A histidine on a helix of the target, a Bet v I/major latex protein domain-containing protein from asterids, lay where all three CDRs of the starting nanobody met. Beside it ran a strand leading into a loop that carried an aspartate.

Target sequence: MFGRLCEEIEIKVAANEAWKIFGALELGHLAFQQLSDIIHKMEVLEGDGGAGTVIKLSLPGNTYCKEILKVVDQEKRVKIAELIEGGFLDMGFTFYQVRIEVIENAKDENSCTVKFTIEYEVKEDAAANASLVSIRPYVTMMNVGVDYLAKNKNK

Starting nanobody: EVQLVESGGGLVQAGDSLRLSCTASGRTSAIFLMAWFRQAPGKEREFVSVIEWYTKDTDYADSVRGRFSISADSAKNTVYLQMNSLKPEDTAVYYCAVSRTLENGGEYTEELFSHWGQGTQVTVSS

Modelled complex:
Amino acid sequence: MFGRLCEEIEIKVAANEAWKIFGALELGHLAFQQLSDIIHKMEVLEGDGGAGTVIKLSLPGNTYCKEILKVVDQEKRVKIAELIEGGFLDMGFTFYQVRIEVIENAKDENSCTVKFTIEYEVKEDAAANASLVSIRPYVTMMNVGVDYLAKNKNK
Amino acid sequence: EVQLVESGGGLVQAGDSLRLSCTASGRTSAIFLMAWFRQAPGKEREFVSVIEWYTKDTDYADSVRGRFSISADSAKNTVYLQMNSLKPEDTAVYYCAVSRTLENGGEYTEELFSHWGQGTQVTVSS
Repeated sequence: MFGRLCEEIEIKVAANEAWKIFGALELGHLAFQQLSDIIHKMEVLEGDGGAGTVIKLSLPGNTYCKEILKVVDQEKRVKIAELIEGGFLDMGFTFYQVRIEVIENAKDENSCTVKFTIEYEVKEDAAANASLVSIRPYVTMMNVGVDYLAKNKNK
Repeated sequence: EVQLVESGGGLVQAGDSLRLSCTASGRTSAIFLMAWFRQAPGKEREFVSVIEWYTKDTDYADSVRGRFSISADSAKNTVYLQMNSLKPEDTAVYYCAVSRTLENGGEYTEELFSHWGQGTQVTVSS
């Protein structure tokens, strides 16, 4: 069974400025405290935020997952993190990724759209577990990024 | 890999101030924490202060709270430790350390920090 969840927001910040935070590892650091009920520890195992970066997240119940930044495209302003170990992959999921996009507003160069998309595939015999997929942690990250940009705009 | 160089140590009198610097070079991306530890003669290395690199949130050991201040200059990949009202008990080798790990509910133990500087001596005479 394939599934897709999406959330987006228009912000009054140019795409290049928004991408400085939404395309960066720093977003996870800034949001870490607000995600503390679902992420106990965050480690960068490999990489520096570009494609090939591996991040380990320690989760409740002494479990963990690992994700890889499969795509970090600075020109298209697209970042894709794919789950490669643990987490949903231990629950009958065969694929799980999150795409972050910063999209220019053709009508207003001082605004853009930030879009988070979860895409997943789960085995038929585990399809009930699809209800555990939530966009809410990424809405939290989205709000953290917006707040960061608002603070630095007044600088 | 990341390299850390401390500077600013020296010999001072009790009540004086001193500012330490730590500059990171090499692989400096994805550093989440920068911290100061110290080791007095005959004692174990102990936590002094930490700054979360991107939030700029800070914390301090109780023994230095109110006297020491940690700050960062992101453009220079540098953290500073401003040490005011120095006491003979502050005499130690001061080490800079970094971590690419965030952990909730944490004490800032040595194990959290993966890379360390060579240290700078601070001596406070009475």

That histidine was the target's H29, the strand ran from H40 through E46, and the aspartate was D48. The nanobody's CDR1 reached toward D48, CDR2 rested on the helix, and CDR3 paired with the strand through its backbone. Numbering is sequential along each chain and follows no antibody scheme.

All structures and changes in binding were computed, not measured. Each step mutated the best design so far, the reference, which stayed in place unless a variant improved on it.

## Step 1: A30→S + E52→D

A30→S + E52→D was predicted to be highly beneficial for binding, relative to the starting design. In CDR1, the binder's A30 had simply rested on target V44. Serine kept that contact and hydrogen-bonded to D48 through both side chain and backbone, while neighbouring binder residues also engaged D48 more closely. In CDR2, E52 had only grazed target H29, whereas the shorter aspartate packed and hydrogen-bonded there. The binder's Y54 lost its hydrogen bond to target E26. Either mutation could have driven the gain, and both entered the reference.

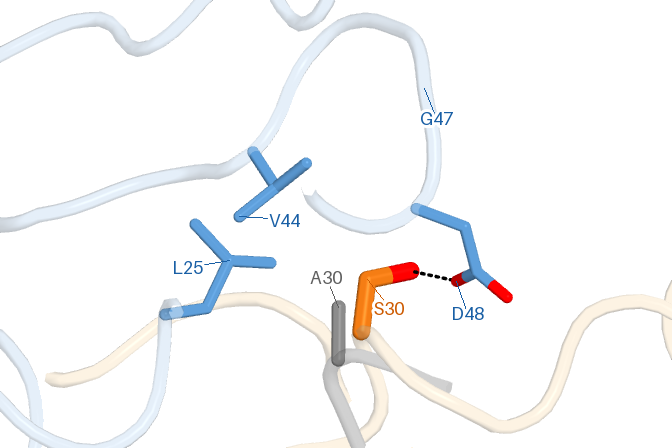
A30→S near target L25, V44, G47 and D48, with the old side chain gray, the new one orange and target residues blue. Only one of the repeated predictions is pictured each time, with dashes for its possible hydrogen bonds; only those that persist from model to model count as bonds in the text.

## Step 2: S30→I + T101→D

S30→I + T101→D presumably made the binder far inferior to the reference. No reliable bound structure emerged, so the new contacts were unknown. Isoleucine removed the hydroxyl that had bonded to target D48, and aspartate put a negative charge where CDR3's T101 had lain against target K41 and the acidic E43. Either could have hurt.

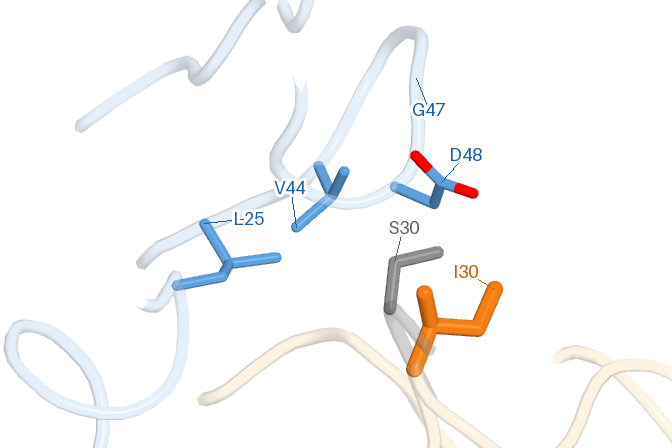
S30→I with target L25, V44, G47 and D48.

## Step 3: S29→R

The S29→R variant was predicted to gain affinity and became the reference. Like serine, this CDR1 arginine packed on target D48 and bonded to it through the backbone, so the contacts did not explain the gain. A positive charge near an acidic loop may have helped, although no salt bridge appeared.

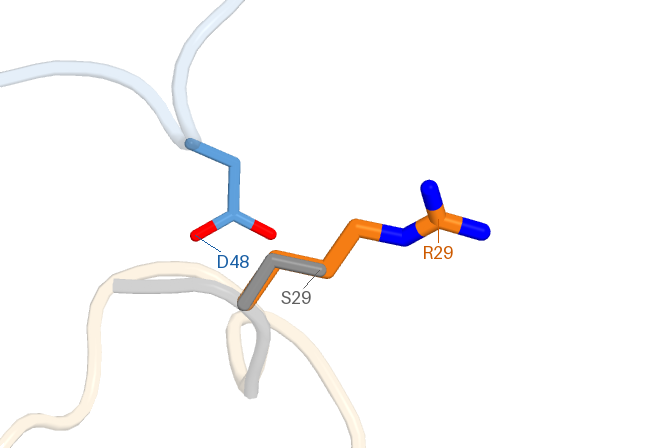
S29→R beside target D48.

## Step 4: F32→T + T101→S

Modelled engagement of the target by the F32→T + T101→S variant waned sharply, and the complex could not be placed with confidence. The binder's F32, in CDR1, had spanned target H29, M42 and V44, while T101 had covered K41 and E43. Both replacements were smaller and offered less nonpolar surface.

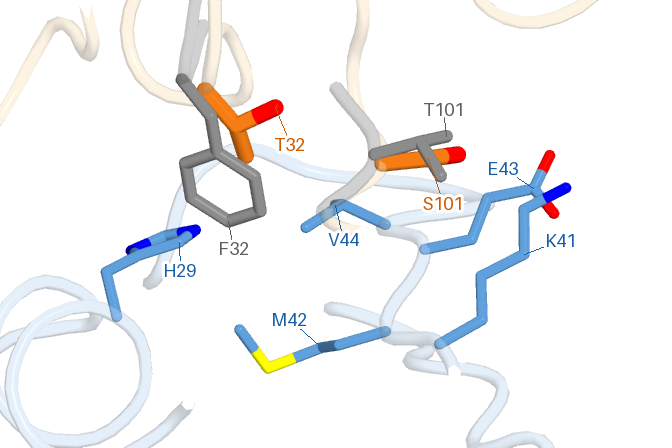
F32→T + T101→S with target H29, K41, M42, E43 and V44.

## Step 5: F32→T

F32→T alone was likely very detrimental to binding, again leaving no dependable model of the complex. This mutation was therefore enough to account for the previous result. A small polar side chain probably could not fill the space between the target's helix and strand as the ring had.

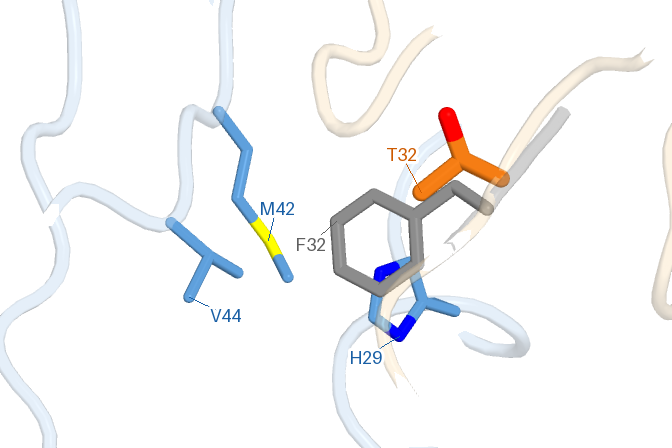
F32→T with target H29, M42 and V44.

## Step 6: Y54→V

In predicted binding, Y54→V made the binder superior to the reference, and it was carried forward. This CDR2 tyrosine had packed on target E26 and H29 but had already lost its hydrogen bond. Valine kept that packing and added target L30, suggesting that a compact hydrophobic group sat better against the helix.

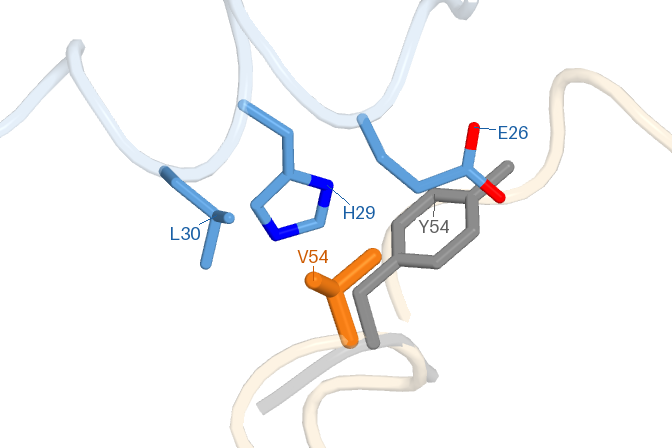
Y54→V against target E26, H29 and L30.

## Step 7: T101→I + N104→V

The T101→I + N104→V variant was expected to keep about the affinity of the reference and was not adopted. Isoleucine covered target K41 and E43 as threonine had. Further along CDR3, valine gave up asparagine's hydrogen bond to the target's I39 backbone but added packing on S36 and H40, retaining the contact with target F32 and the backbone pairing with H40. The extra packing may have offset the lost bond.

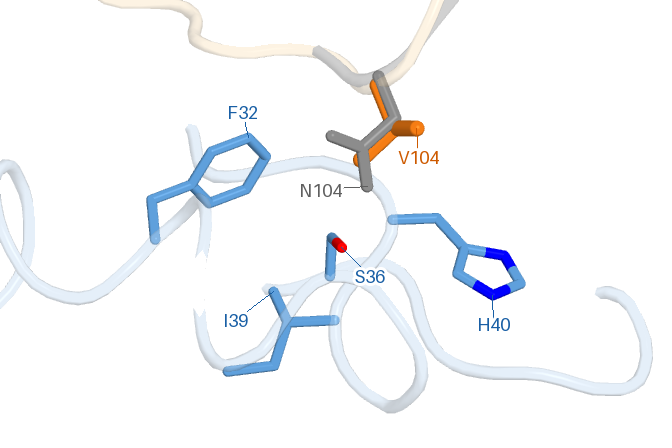
N104→V with target F32, S36, I39 and H40.

## Step 8: L102→P

Predicted engagement by the L102→P variant fell steeply, with no trustworthy bound arrangement. In CDR3, L102 had packed on target H29 and F32 while its backbone paired with M42. Proline lacks an amide hydrogen and restricts the backbone, so it probably disrupted the pairing as well as the packing.

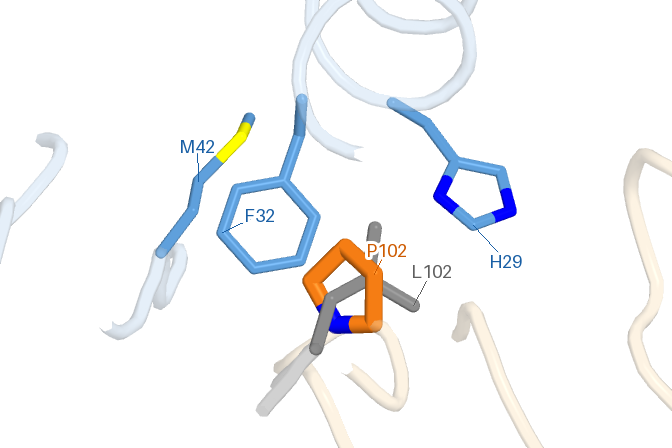
L102→P with target H29, F32 and M42.

## Step 9: R27→D + R100→M

R27→D + R100→M was likely to be strongly detrimental to binding. CDR1's R27 had bonded to the target's G47 backbone and packed on D48. Aspartate instead brought a like charge close to D48, and the binder's R29 and S30 lost their hydrogen bonds to that residue. In CDR3, methionine preserved R100's backbone pairing with target V44. Repulsion was a plausible cause, but neither mutation was tested alone.

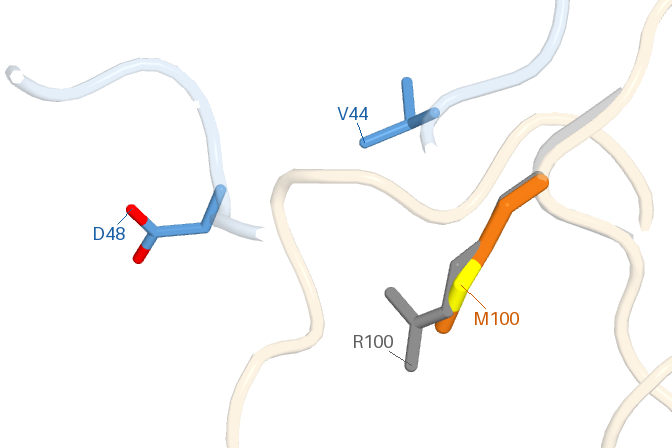
R100→M near target V44 and D48.

## Step 10: R100→T + T101→S

R100→T + T101→S presumably left the binder much inferior to the reference. Threonine maintained the backbone pairing with target V44, but serine at 101 touched E43 without reaching K41. The binder's S30 also lost its packing on D48 and a hydrogen bond to the G47 backbone that it had acquired in the reference. As in step 9, a positive charge near the target's acidic residues had gone, which may have contributed.

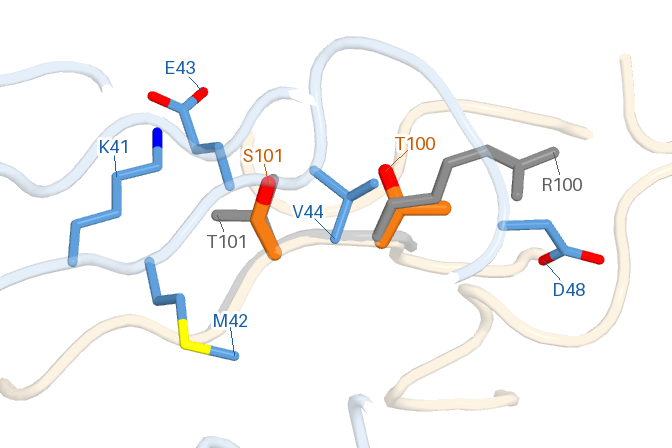
R100→T + T101→S along target K41, M42, E43, V44 and D48.

## Step 11: E110→V

The E110→V variant was predicted to retain roughly the reference's affinity and was set aside. Neither side chain at this CDR3 position made lasting contact with the target, which probably explained why the charge mattered so little.

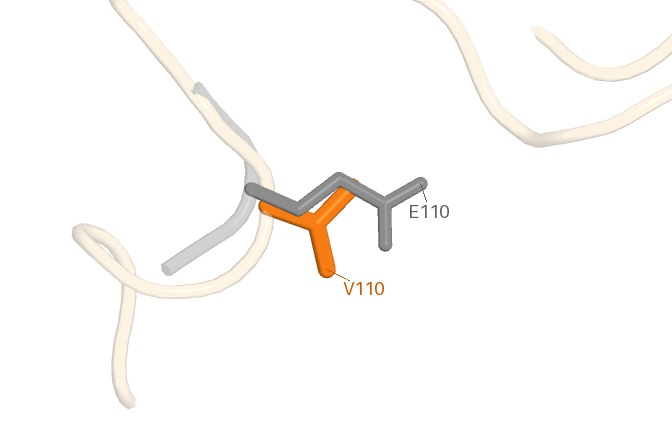
E110→V, with no target residue close enough to be drawn.

## Step 12: G106→P

Computed engagement by the G106→P variant persisted essentially unchanged, so the reference stood. Neither residue touched the target consistently. Unlike position 102, this part of CDR3 did not pair with the strand and apparently had room for proline's constraint.

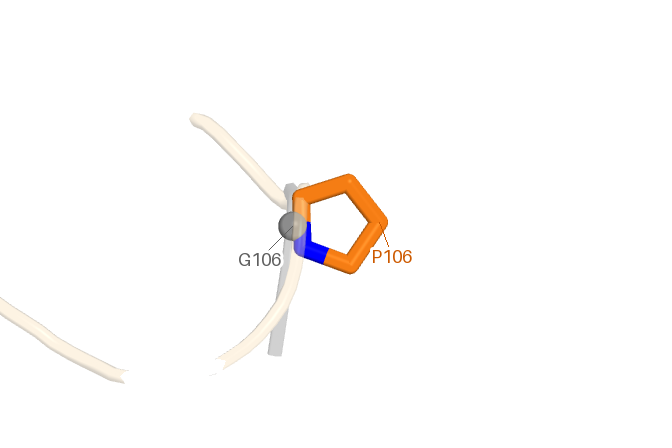
G106→P, with no target residue near enough to show.

## Step 13: V54→N + T101→I

V54→N + T101→I was predicted to be severely detrimental to binding. Asparagine stayed on target E26 and H29, even hydrogen-bonding to the histidine, but lost L30. Isoleucine again covered K41 and E43. Elsewhere, the binder's L102 gained packing on target M42 and N104 lost its bond to I39. Since T101→I had been tolerated in step 7, albeit with another partner, suspicion fell mainly on the polar residue at 54.

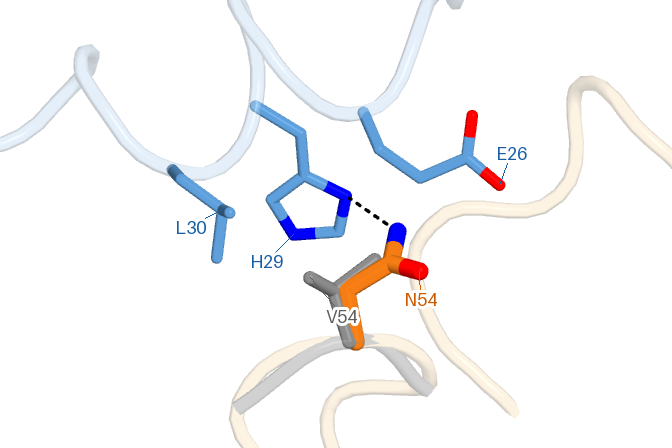
V54→N against target E26, H29 and L30.

## Step 14: S30→I

S30→I on its own presumably made the binder inferior to the reference. Isoleucine packed on target L25 and D48 but lost V44 and serine's hydrogen bonds to G47 and D48. The binder's R27 traded its G47 bond for a salt bridge to D48, and R29 lost its backbone bond. The milder loss than in step 2 hinted that T101→D had also hurt there, though the reference had since changed.

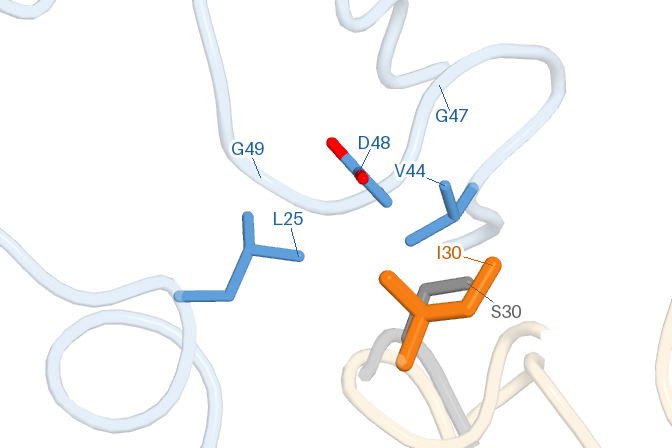
S30→I among target L25, V44, G47, D48 and G49.

## Step 15: S30→G

The S30→G variant was expected to lose affinity. Glycine only brushed target L25, V44 and D48, with none of serine's hydrogen bonds. The binder's F32 picked up L25, but R27 lost its packing on D48 and R29 its backbone bond. Excess bulk thus could not be the whole problem at position 30, and the hydroxyl itself seemed to matter.

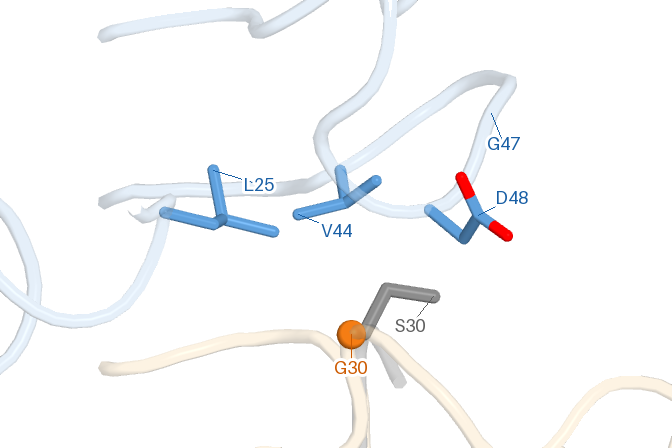
S30→G with target L25, V44, G47 and D48.

## Step 16: F32→L

Modelled engagement by the F32→L variant waned, though less drastically than with threonine. Leucine still met target H29 but no longer reached M42 or V44. Hydrophobicity apparently helped, but bridging helix and strand seemed to need the broad aromatic ring.

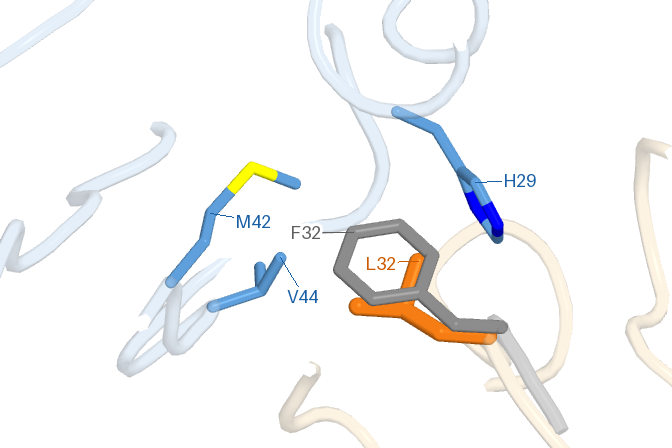
F32→L with target H29, M42 and V44.

## Step 17: S30→V

S30→V was likely detrimental to binding. Valine kept only the packing on target D48, losing V44 and the hydrogen bonds, and the binder's R27 and R29 loosened as they had with glycine. Even a fairly small nonpolar side chain seemed unable to hold CDR1 against this loop.

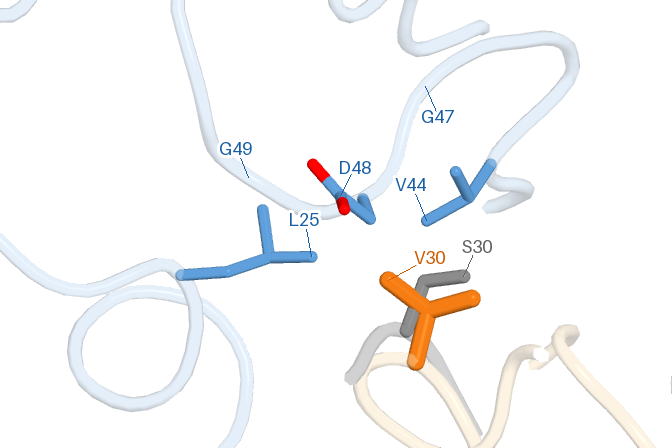
S30→V near target L25, V44, G47, D48 and G49.

## Step 18: S30→Y + D52→A

In predicted binding, S30→Y + D52→A made the binder far inferior to the reference. Tyrosine spread over target L25, E26, D48 and G49 without restoring serine's hydrogen bonds, its hydroxyl presumably too far out, and the binder's R27 and R29 again lost contacts with D48. Alanine at 52 gave up the bond to target H29 and scarcely touched it. The loss exceeded that of any single mutation at 30, but tyrosine's bulk and the missing aspartate could not be separated.

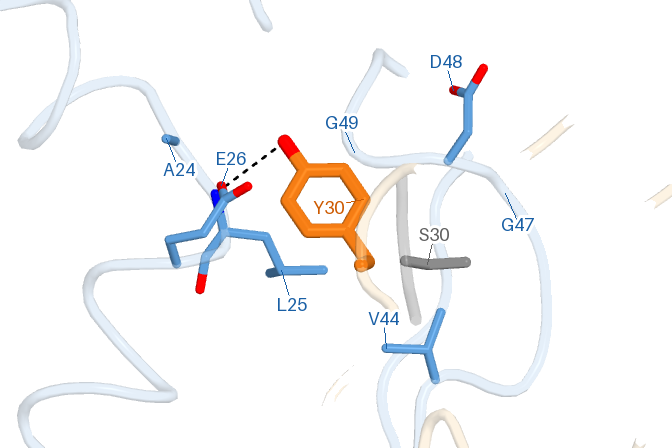
S30→Y among target A24, L25, E26, V44, G47, D48 and G49.

## What the target favored

The best design was the one from step 6, carrying S29→R + A30→S + E52→D + Y54→V. It had a confidently modelled interface and was predicted to bind far better than the start.

Final nanobody: EVQLVESGGGLVQAGDSLRLSCTASGRTRSIFLMAWFRQAPGKEREFVSVIDWVTKDTDYADSVRGRFSISADSAKNTVYLQMNSLKPEDTAVYYCAVSRTLENGGEYTEELFSHWGQGTQVTVSS

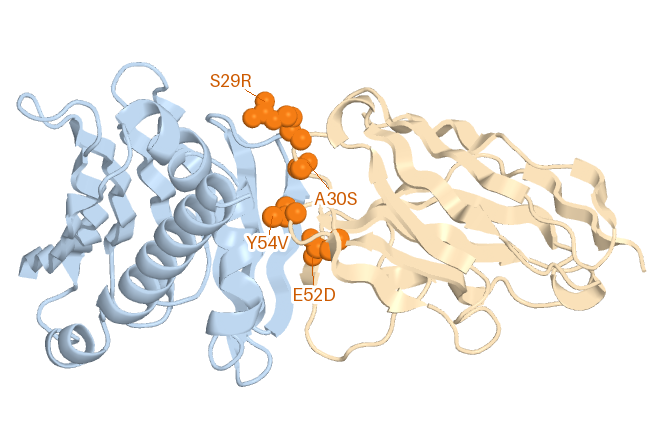
The whole final complex, with the target pale blue, the binder pale orange and side chains that differ from the start as orange spheres.

At the target's G47–D48 loop, the predictions favored a small hydrogen-bond donor, serine, at binder position 30, with arginines at 27 and 29. They favored phenylalanine at 32 to span target H29, M42 and V44. Against the helix, the preferred design had a short hydrogen-bond acceptor at 52, though this was never tested alone, and a compact hydrophobic residue at 54.

Along the target's strand, the predictions favored intact backbone pairing from binder positions 100, 102 and 104, with leucine at 102. Arginine at 100 and a β-branched residue at 101 looked safest, on the evidence of paired mutations only, while 106 and 110 tolerated the changes tried. The models argued against glycine or nonpolar residues at 30, smaller side chains at 32 and proline at 102, and more tentatively against a polar residue at 54 or negative charge near target D48 and E43.